User: The target is a VOC domain-containing protein from Enterobacterales, possibly a single domain of it. Where does this 83-residue minibinder sit on it?

Target: MFSYVMLGTNDLSTAIRFYDPLMELLGHPQAGRNEEGASWGTFCDNHTTGLCIGRPFNRQRAGIGNGTMVALNARSFEHIQQLHALALNLGGTDEGVPDHRPQYGQGFHSAYVRDPDGNKVAFVYYAGEG

Starting binder: MRKFFVVAIQYDYDDKGDFDNVTVETLDIEVDDNLSDEEVLEIAWEEILEEYPDEEFDEEYVNLYVFELDEDGRAYDVIKRLN

This is the structural model for those sequences.
Amino acid sequence: MFSYVMLGTNDLSTAIRFYDPLMELLGHPQAGRNEEGASWGTFCDNHTTGLCIGRPFNRQRAGIGNGTMVALNARSFEHIQQLHALALNLGGTDEGVPDHRPQYGQGFHSAYVRDPDGNKVAFVYYAGEG
Amino acid sequence: MRKFFVVAIQYDYDDKGDFDNVTVETLDIEVDDNLSDEEVLEIAWEEILEEYPDEEFDEEYVNLYVFELDEDGRAYDVIKRLN
């Protein structure tokens, strides 16, 4: 579905320090980085799936689109718990503790954080027949 | 000198084997250009223990991620010791 998702940052070094360990735990190793941004995931042959963090192209400060969120797949509820706790220790802000949230689908488990730039990120897992 | 961003992560489980807590500590280190990856990992581990003596890190259970930093302080490679 997506080739990649781009999130903005005003401090690339801080963003990389946040995402590098999280992406290692998610199993999405480094794909590329330079002065303008960093990426994780798969970028080969027309089968891309990635997350990119970068400075805005228009050279203005990065902002948050209200209501925008990126959800990342986790392998289990325990994995969600590990990711959420890790994200908070890396400078993230809590936006929803790990929990079962059946109002969004049977077997739906999720946790929510904001990264250091305020981008909302979720860790999600669909248990059972979900 | 080579510069690294060190992340130490330990997952703690209760007596039933369920996830209980995670301990995370970070620091930056500088080391000699001529060290092997194993020597860098050993220095990183020793620095974590020195900086965070009150944390109950156990070498048998801790995972170390040692991200090499470029001139601008950006990580571009990683050395790992995972348990």

Advisor: The site is mostly helical, spanning target residues S13 to L25 and E78 to L90, with Q30 in a loop and R33 on a strand. The binder meets it with four strands and nearby loops. All structures and outcomes here come from prediction, and none from binding measurements.

User: What happens if the first step swaps binder D28 for tryptophan, D28W? The aspartate, on strand 2, forms a salt bridge with target R17.

Advisor: The calculation strongly disfavors it and cannot place the binder reliably. Losing the charge pair and adding a bulky ring could both contribute. The starting design stays as the current lead.

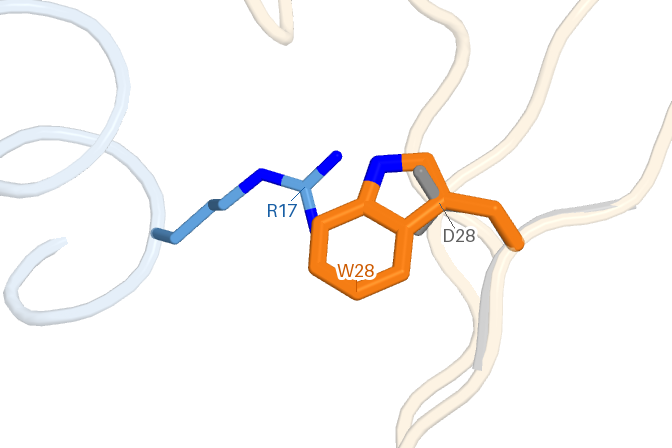
D28W overlaid on the earlier pose near target R17, with the old side chain gray, the new one orange and target residues blue. Each close-up shows one of several predicted models, with close polar atoms joined by dashes; a bond that most other predictions lack is treated as absent in the text.

User: What about F19L with K80Q? Binder F19, in a loop, rests against target E78, Q81 and Q82, while K80 on strand 4 pairs with target E24.

Advisor: The ranking is about level, so neither swap is kept. Leucine still reaches target Q81 and Q82, and glutamine only grazes E24. Neither the ring nor that salt bridge seems essential.

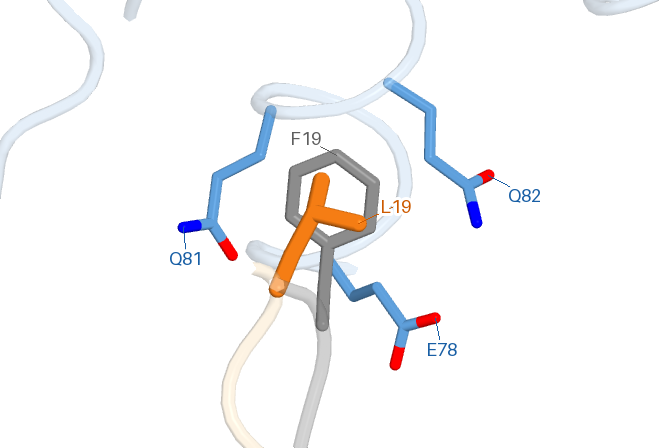
F19L beside target E78, Q81 and Q82.

User: And F5V with Y13F, both on strand 1? Binder F5 lies against target R17, and Y13 touches and hydrogen-bonds to target E78.

Advisor: This pair ranks far lower, with no dependable placement. Valine offers the arginine less surface, and phenylalanine lacks the hydrogen-bonding hydroxyl. Either loss could be responsible.

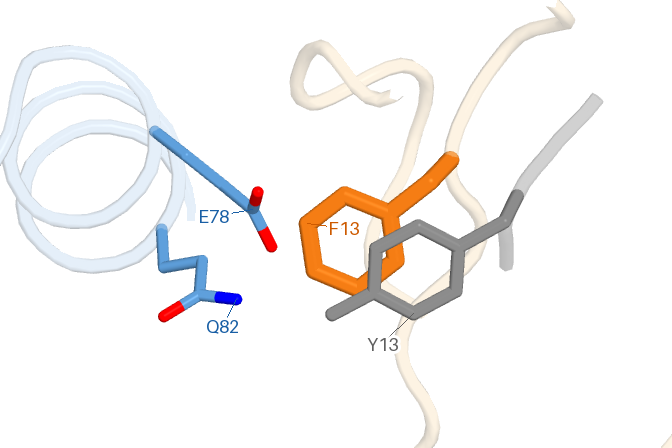
Y13F overlaid on the earlier pose, with target E78 and Q82.

User: Binder A75 sits in a loop and makes a backbone hydrogen bond to target R33. How does A75P fare?

Advisor: It is favored and becomes the current lead. Proline nestles against target I16 and R17, and binder V7 picks up target P21. The ring probably adds nonpolar contact while stiffening the loop.

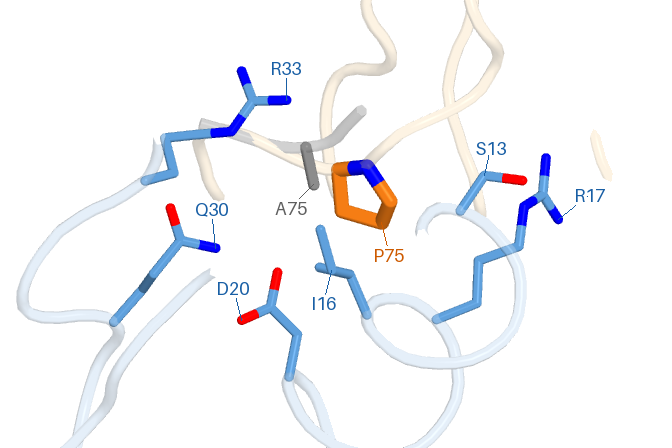
A75P among target S13, I16, R17, D20, Q30 and R33.

User: Suppose F19W, F67E and V78L come together. Binder F19 touches target E78, Q81 and Q82. On strand 3, F67 covers target D20, P21 and E24, and on strand 4, V78 brushes E24.

Advisor: The trio ranks lower and is dropped. The binder docks differently, with tryptophan at target R75 and H79, glutamate at L90 and leucine at R17. Repulsion between the glutamate and target D20 and E24 could explain the move, though no swap is isolated.

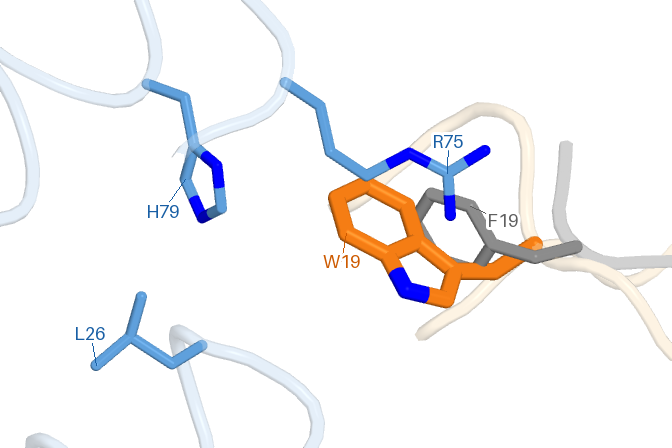
F19W with target L26, R75 and H79, the old binder overlaid on the new pose.

User: What of R74I with Y76Q? Binder loop residue R74 touches target L12, S13 and I16 and bonds with E35, but lies near the positive R55. Binder Y76, on strand 4, leans on target R33.

Advisor: The calculation favors the pair, making this the current lead. Isoleucine touches target S13, while glutamine keeps the R33 contact and adds a backbone hydrogen bond to Q30. That bond, or relief from repulsion with R55, may outweigh the lost contacts, but the credit can't be divided.

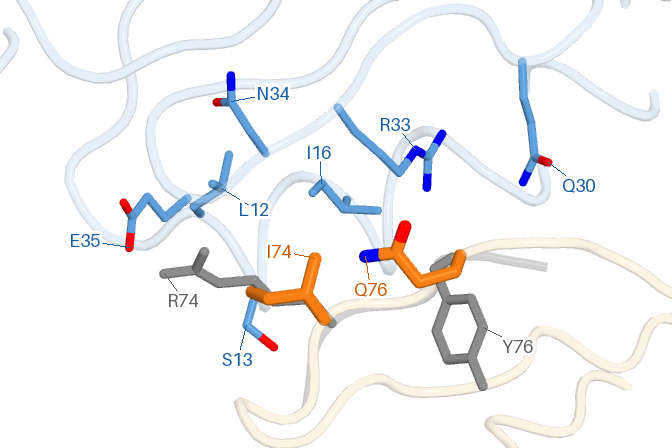
R74I and Y76Q with target L12, S13, I16, Q30, R33, N34 and E35.

User: In the same loop, how do G73A and P75V do? Binder G73 has a backbone hydrogen bond to target S13. P75 touches target I16 and R17, and in this lead its backbone bonds to R33.

Advisor: They rank much lower and are discarded. Neither new residue holds on to the target, and binder Q76 loses target Q30 and R33. The loop's shape may depend on glycine's backbone freedom, proline's rigidity, or both.

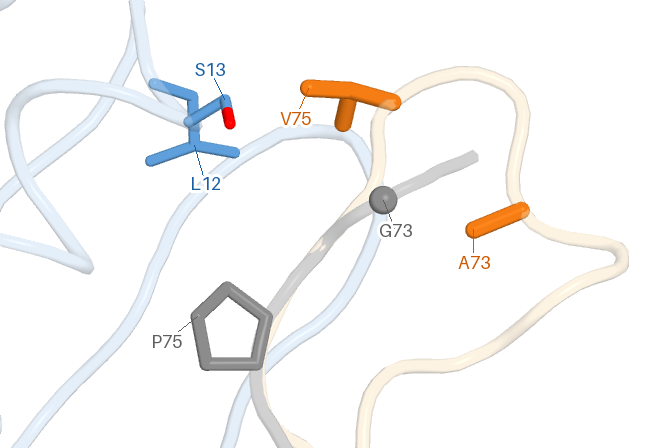
P75V and G73A near target L12 and S13, the old binder overlaid on the new pose.

User: What does D28N do to binder D28, the salt-bridge partner of target R17?

Advisor: It is disfavored, so aspartate stays. The binder takes another pose, and asparagine finds no lasting partner. Since it is nearly the same size as aspartate, the negative charge is probably what matters, which also fits the tryptophan result.

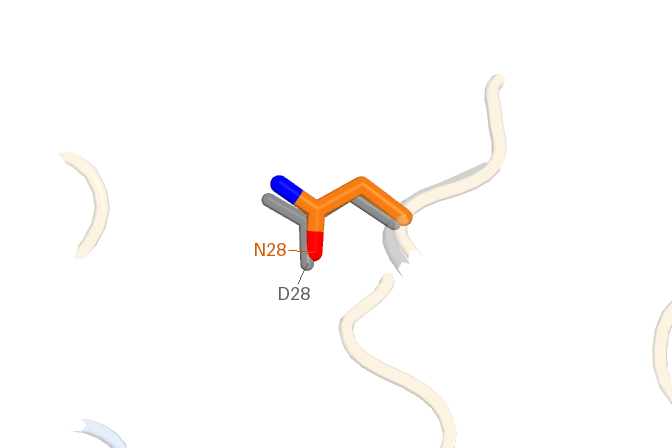
D28N, the old binder overlaid on the new pose, with no target residue near enough to draw.

User: How about F5R with L69Q? Binder F5 rests on target R17, which L69 on strand 3 only skims.

Advisor: The ranking falls steeply, no trustworthy pose emerges, and the current lead stands. An arginine facing target R17 may be repelled, although the loss of either nonpolar side chain could also matter.

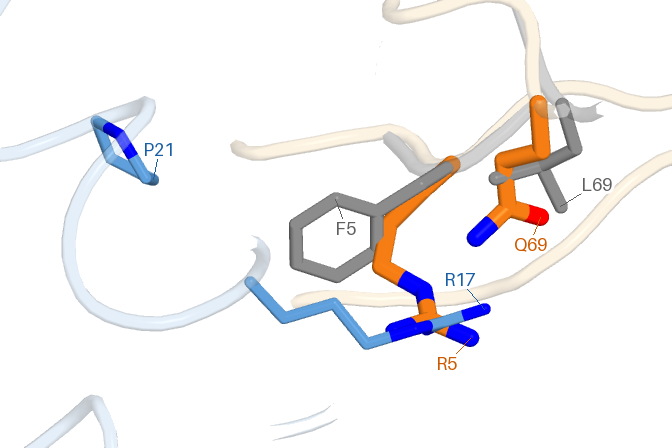
F5R and L69Q overlaid on the earlier pose, with target R17 and P21.

User: And F19D alone? In the current lead, binder F19 touches target Q81 and Q82.

Advisor: The calculation is essentially indifferent, and the swap isn't kept. Aspartate makes no consistent contact. Binder Y13 lets go of target E78 while Y11 picks it up, and binder F5 reaches target L90. Position 19 seems dispensable, perhaps because other residues compensate.

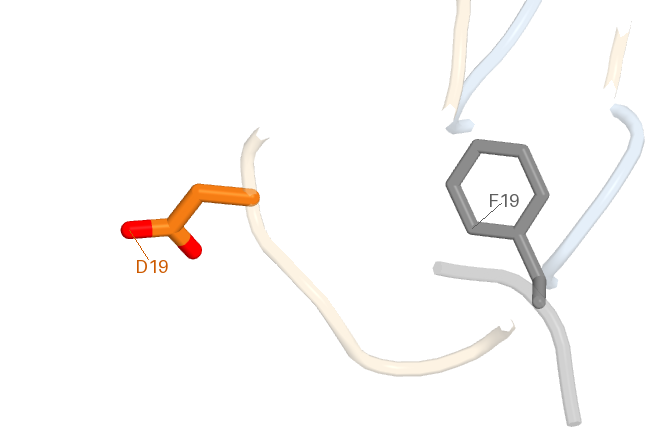
F19D, the old binder overlaid on the new pose, with no target residue close enough to show.

User: What if F5L alone replaces the binder ring lying against target R17?

Advisor: That ranks lower, so phenylalanine remains. Leucine still touches target R17, but the binder slides: its V7 leaves target P21, and its Y13 loses the hydrogen bond to target E78. A flat aromatic face probably seats the arginine better, consistent with the valine and arginine variants.

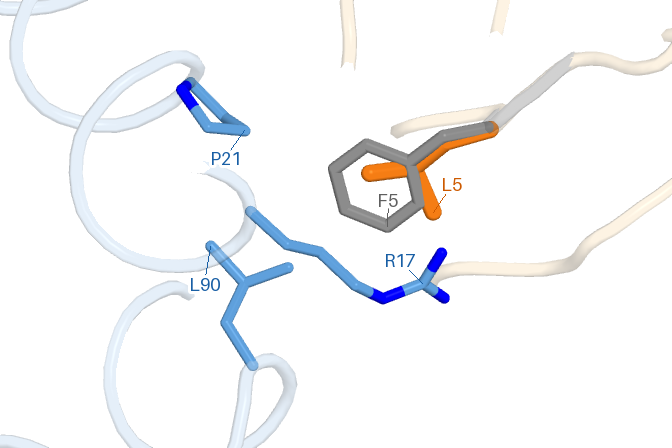
F5L with target R17, P21 and L90, the old binder overlaid on the new pose.

User: Consider I9A, F19N and F67A together. Binder I9, on strand 1, meets target L86. F19 touches target Q81 and Q82, and F67 spans target D20, P21 and E24.

Advisor: The set is heavily disfavored and set aside. Both alanines fall out of contact, asparagine just grazes target E78 and Q81, and the pose shifts. Given the tolerance at 19, lost bulk at 9 or 67 is the likelier cause.

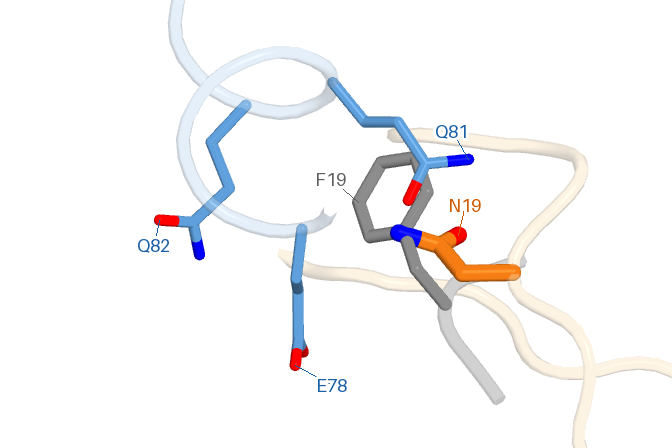
F19N near target E78, Q81 and Q82.

User: What about F67M by itself, replacing the binder ring over target D20, P21 and E24?

Advisor: It ranks below the current lead and isn't kept. Methionine reaches only target D20, and binder K80 no longer lies against target E24. A broad ring seems to cover this stretch of helix better, in line with the glutamate and alanine variants.

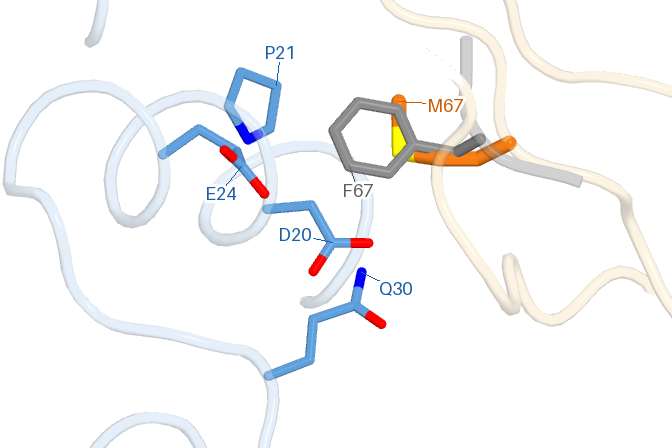
F67M with target D20, P21, E24 and Q30.

User: Binder Y11, on strand 1, touches target L25 and Q82. What comes of Y11F?

Advisor: It ranks higher and takes over as the current lead. Phenylalanine touches the same residues, so the contacts don't explain the gain. Possibly the hydroxyl was poorly suited to a spot beside a leucine.

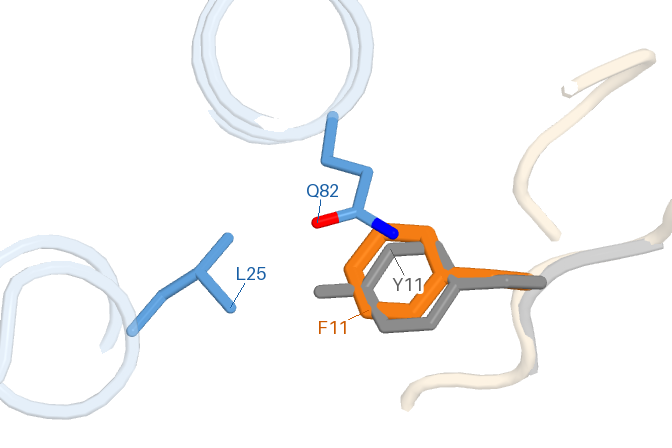
Y11F beside target L25 and Q82.

User: How do F5E, F19Q and K80H fare? Binder F5 lies on target R17, F19 now touches target Q81, Q82 and A85, and K80 forms a salt bridge with target E24.

Advisor: They are strongly disfavored, leaving the current lead unchanged. Glutamate still touches target R17 and glutamine keeps Q81 and Q82, but histidine loses E24. Because 19 and 80 tolerated earlier swaps, the missing ring at 5 is the main suspect, even with an opposite charge facing the arginine.

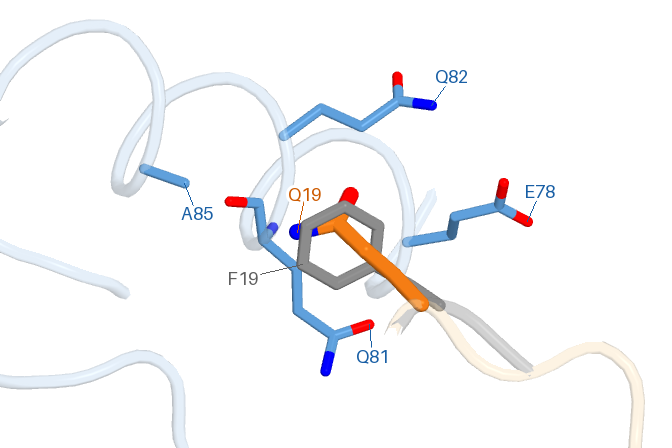
F19Q with target E78, Q81, Q82 and A85.

User: And F11V, D12N and T26N? Binder F11 touches target L25 and Q82, D12 beside it has no regular partner, and T26 on strand 2 brushes target L90.

Advisor: This combination is favored and becomes the current lead. Valine keeps target Q82 but not L25, binder N12 stays out of contact, and binder N26 hydrogen-bonds to target N89. That bond is a plausible reason, though no swap is tested alone.

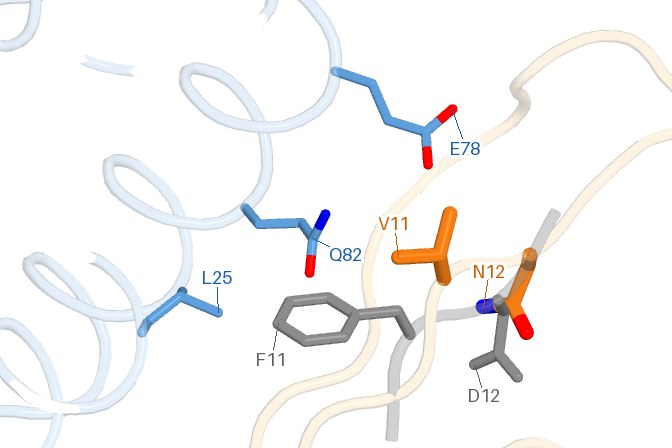
F11V and D12N with target L25, E78 and Q82.

User: Which design is best overall, and what does this target want?

Advisor: That latest lead ranks far above the start and has a confidently predicted interface. It carries Y11V, D12N, T26N, R74I, A75P and Y76Q.

Final binder: MRKFFVVAIQVNYDDKGDFDNVTVENLDIEVDDNLSDEEVLEIAWEEILEEYPDEEFDEEYVNLYVFELDEDGIPQDVIKRLN

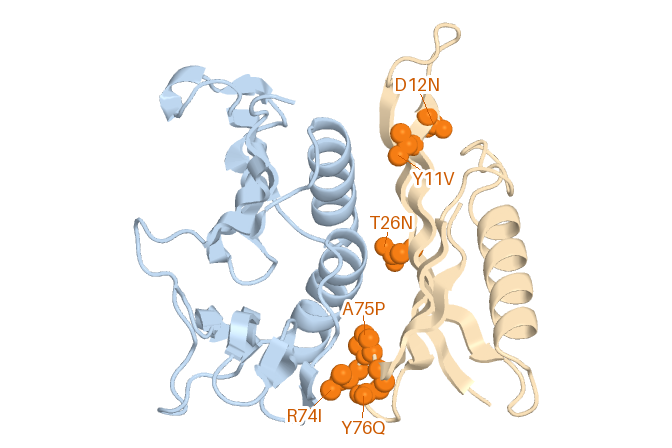
The final complex, with the target pale blue, the binder pale orange and side chains that differ from the start as orange spheres.

The predictions favor an aromatic ring at binder 5 and a negative charge at 28, both meeting target R17, plus another ring at binder 67 over target D20, P21 and E24. They also favor proline at binder 75, against target I16 and R17. Single swaps support each choice.

Evidence from combined swaps supports keeping binder G73, I9 against target L86, and Y13 at target E78. It also points to binder I74 by target S13, Q76 by target Q30 and R33, and N26 at target N89. Binder 11 appears to suit a nonpolar side chain near target Q82, while 19, and perhaps 80, have room to vary.

The predictions argue against giving up the rings at binder 5 and 67, neutralizing 28, or replacing the glycine and proline at 73 and 75 together.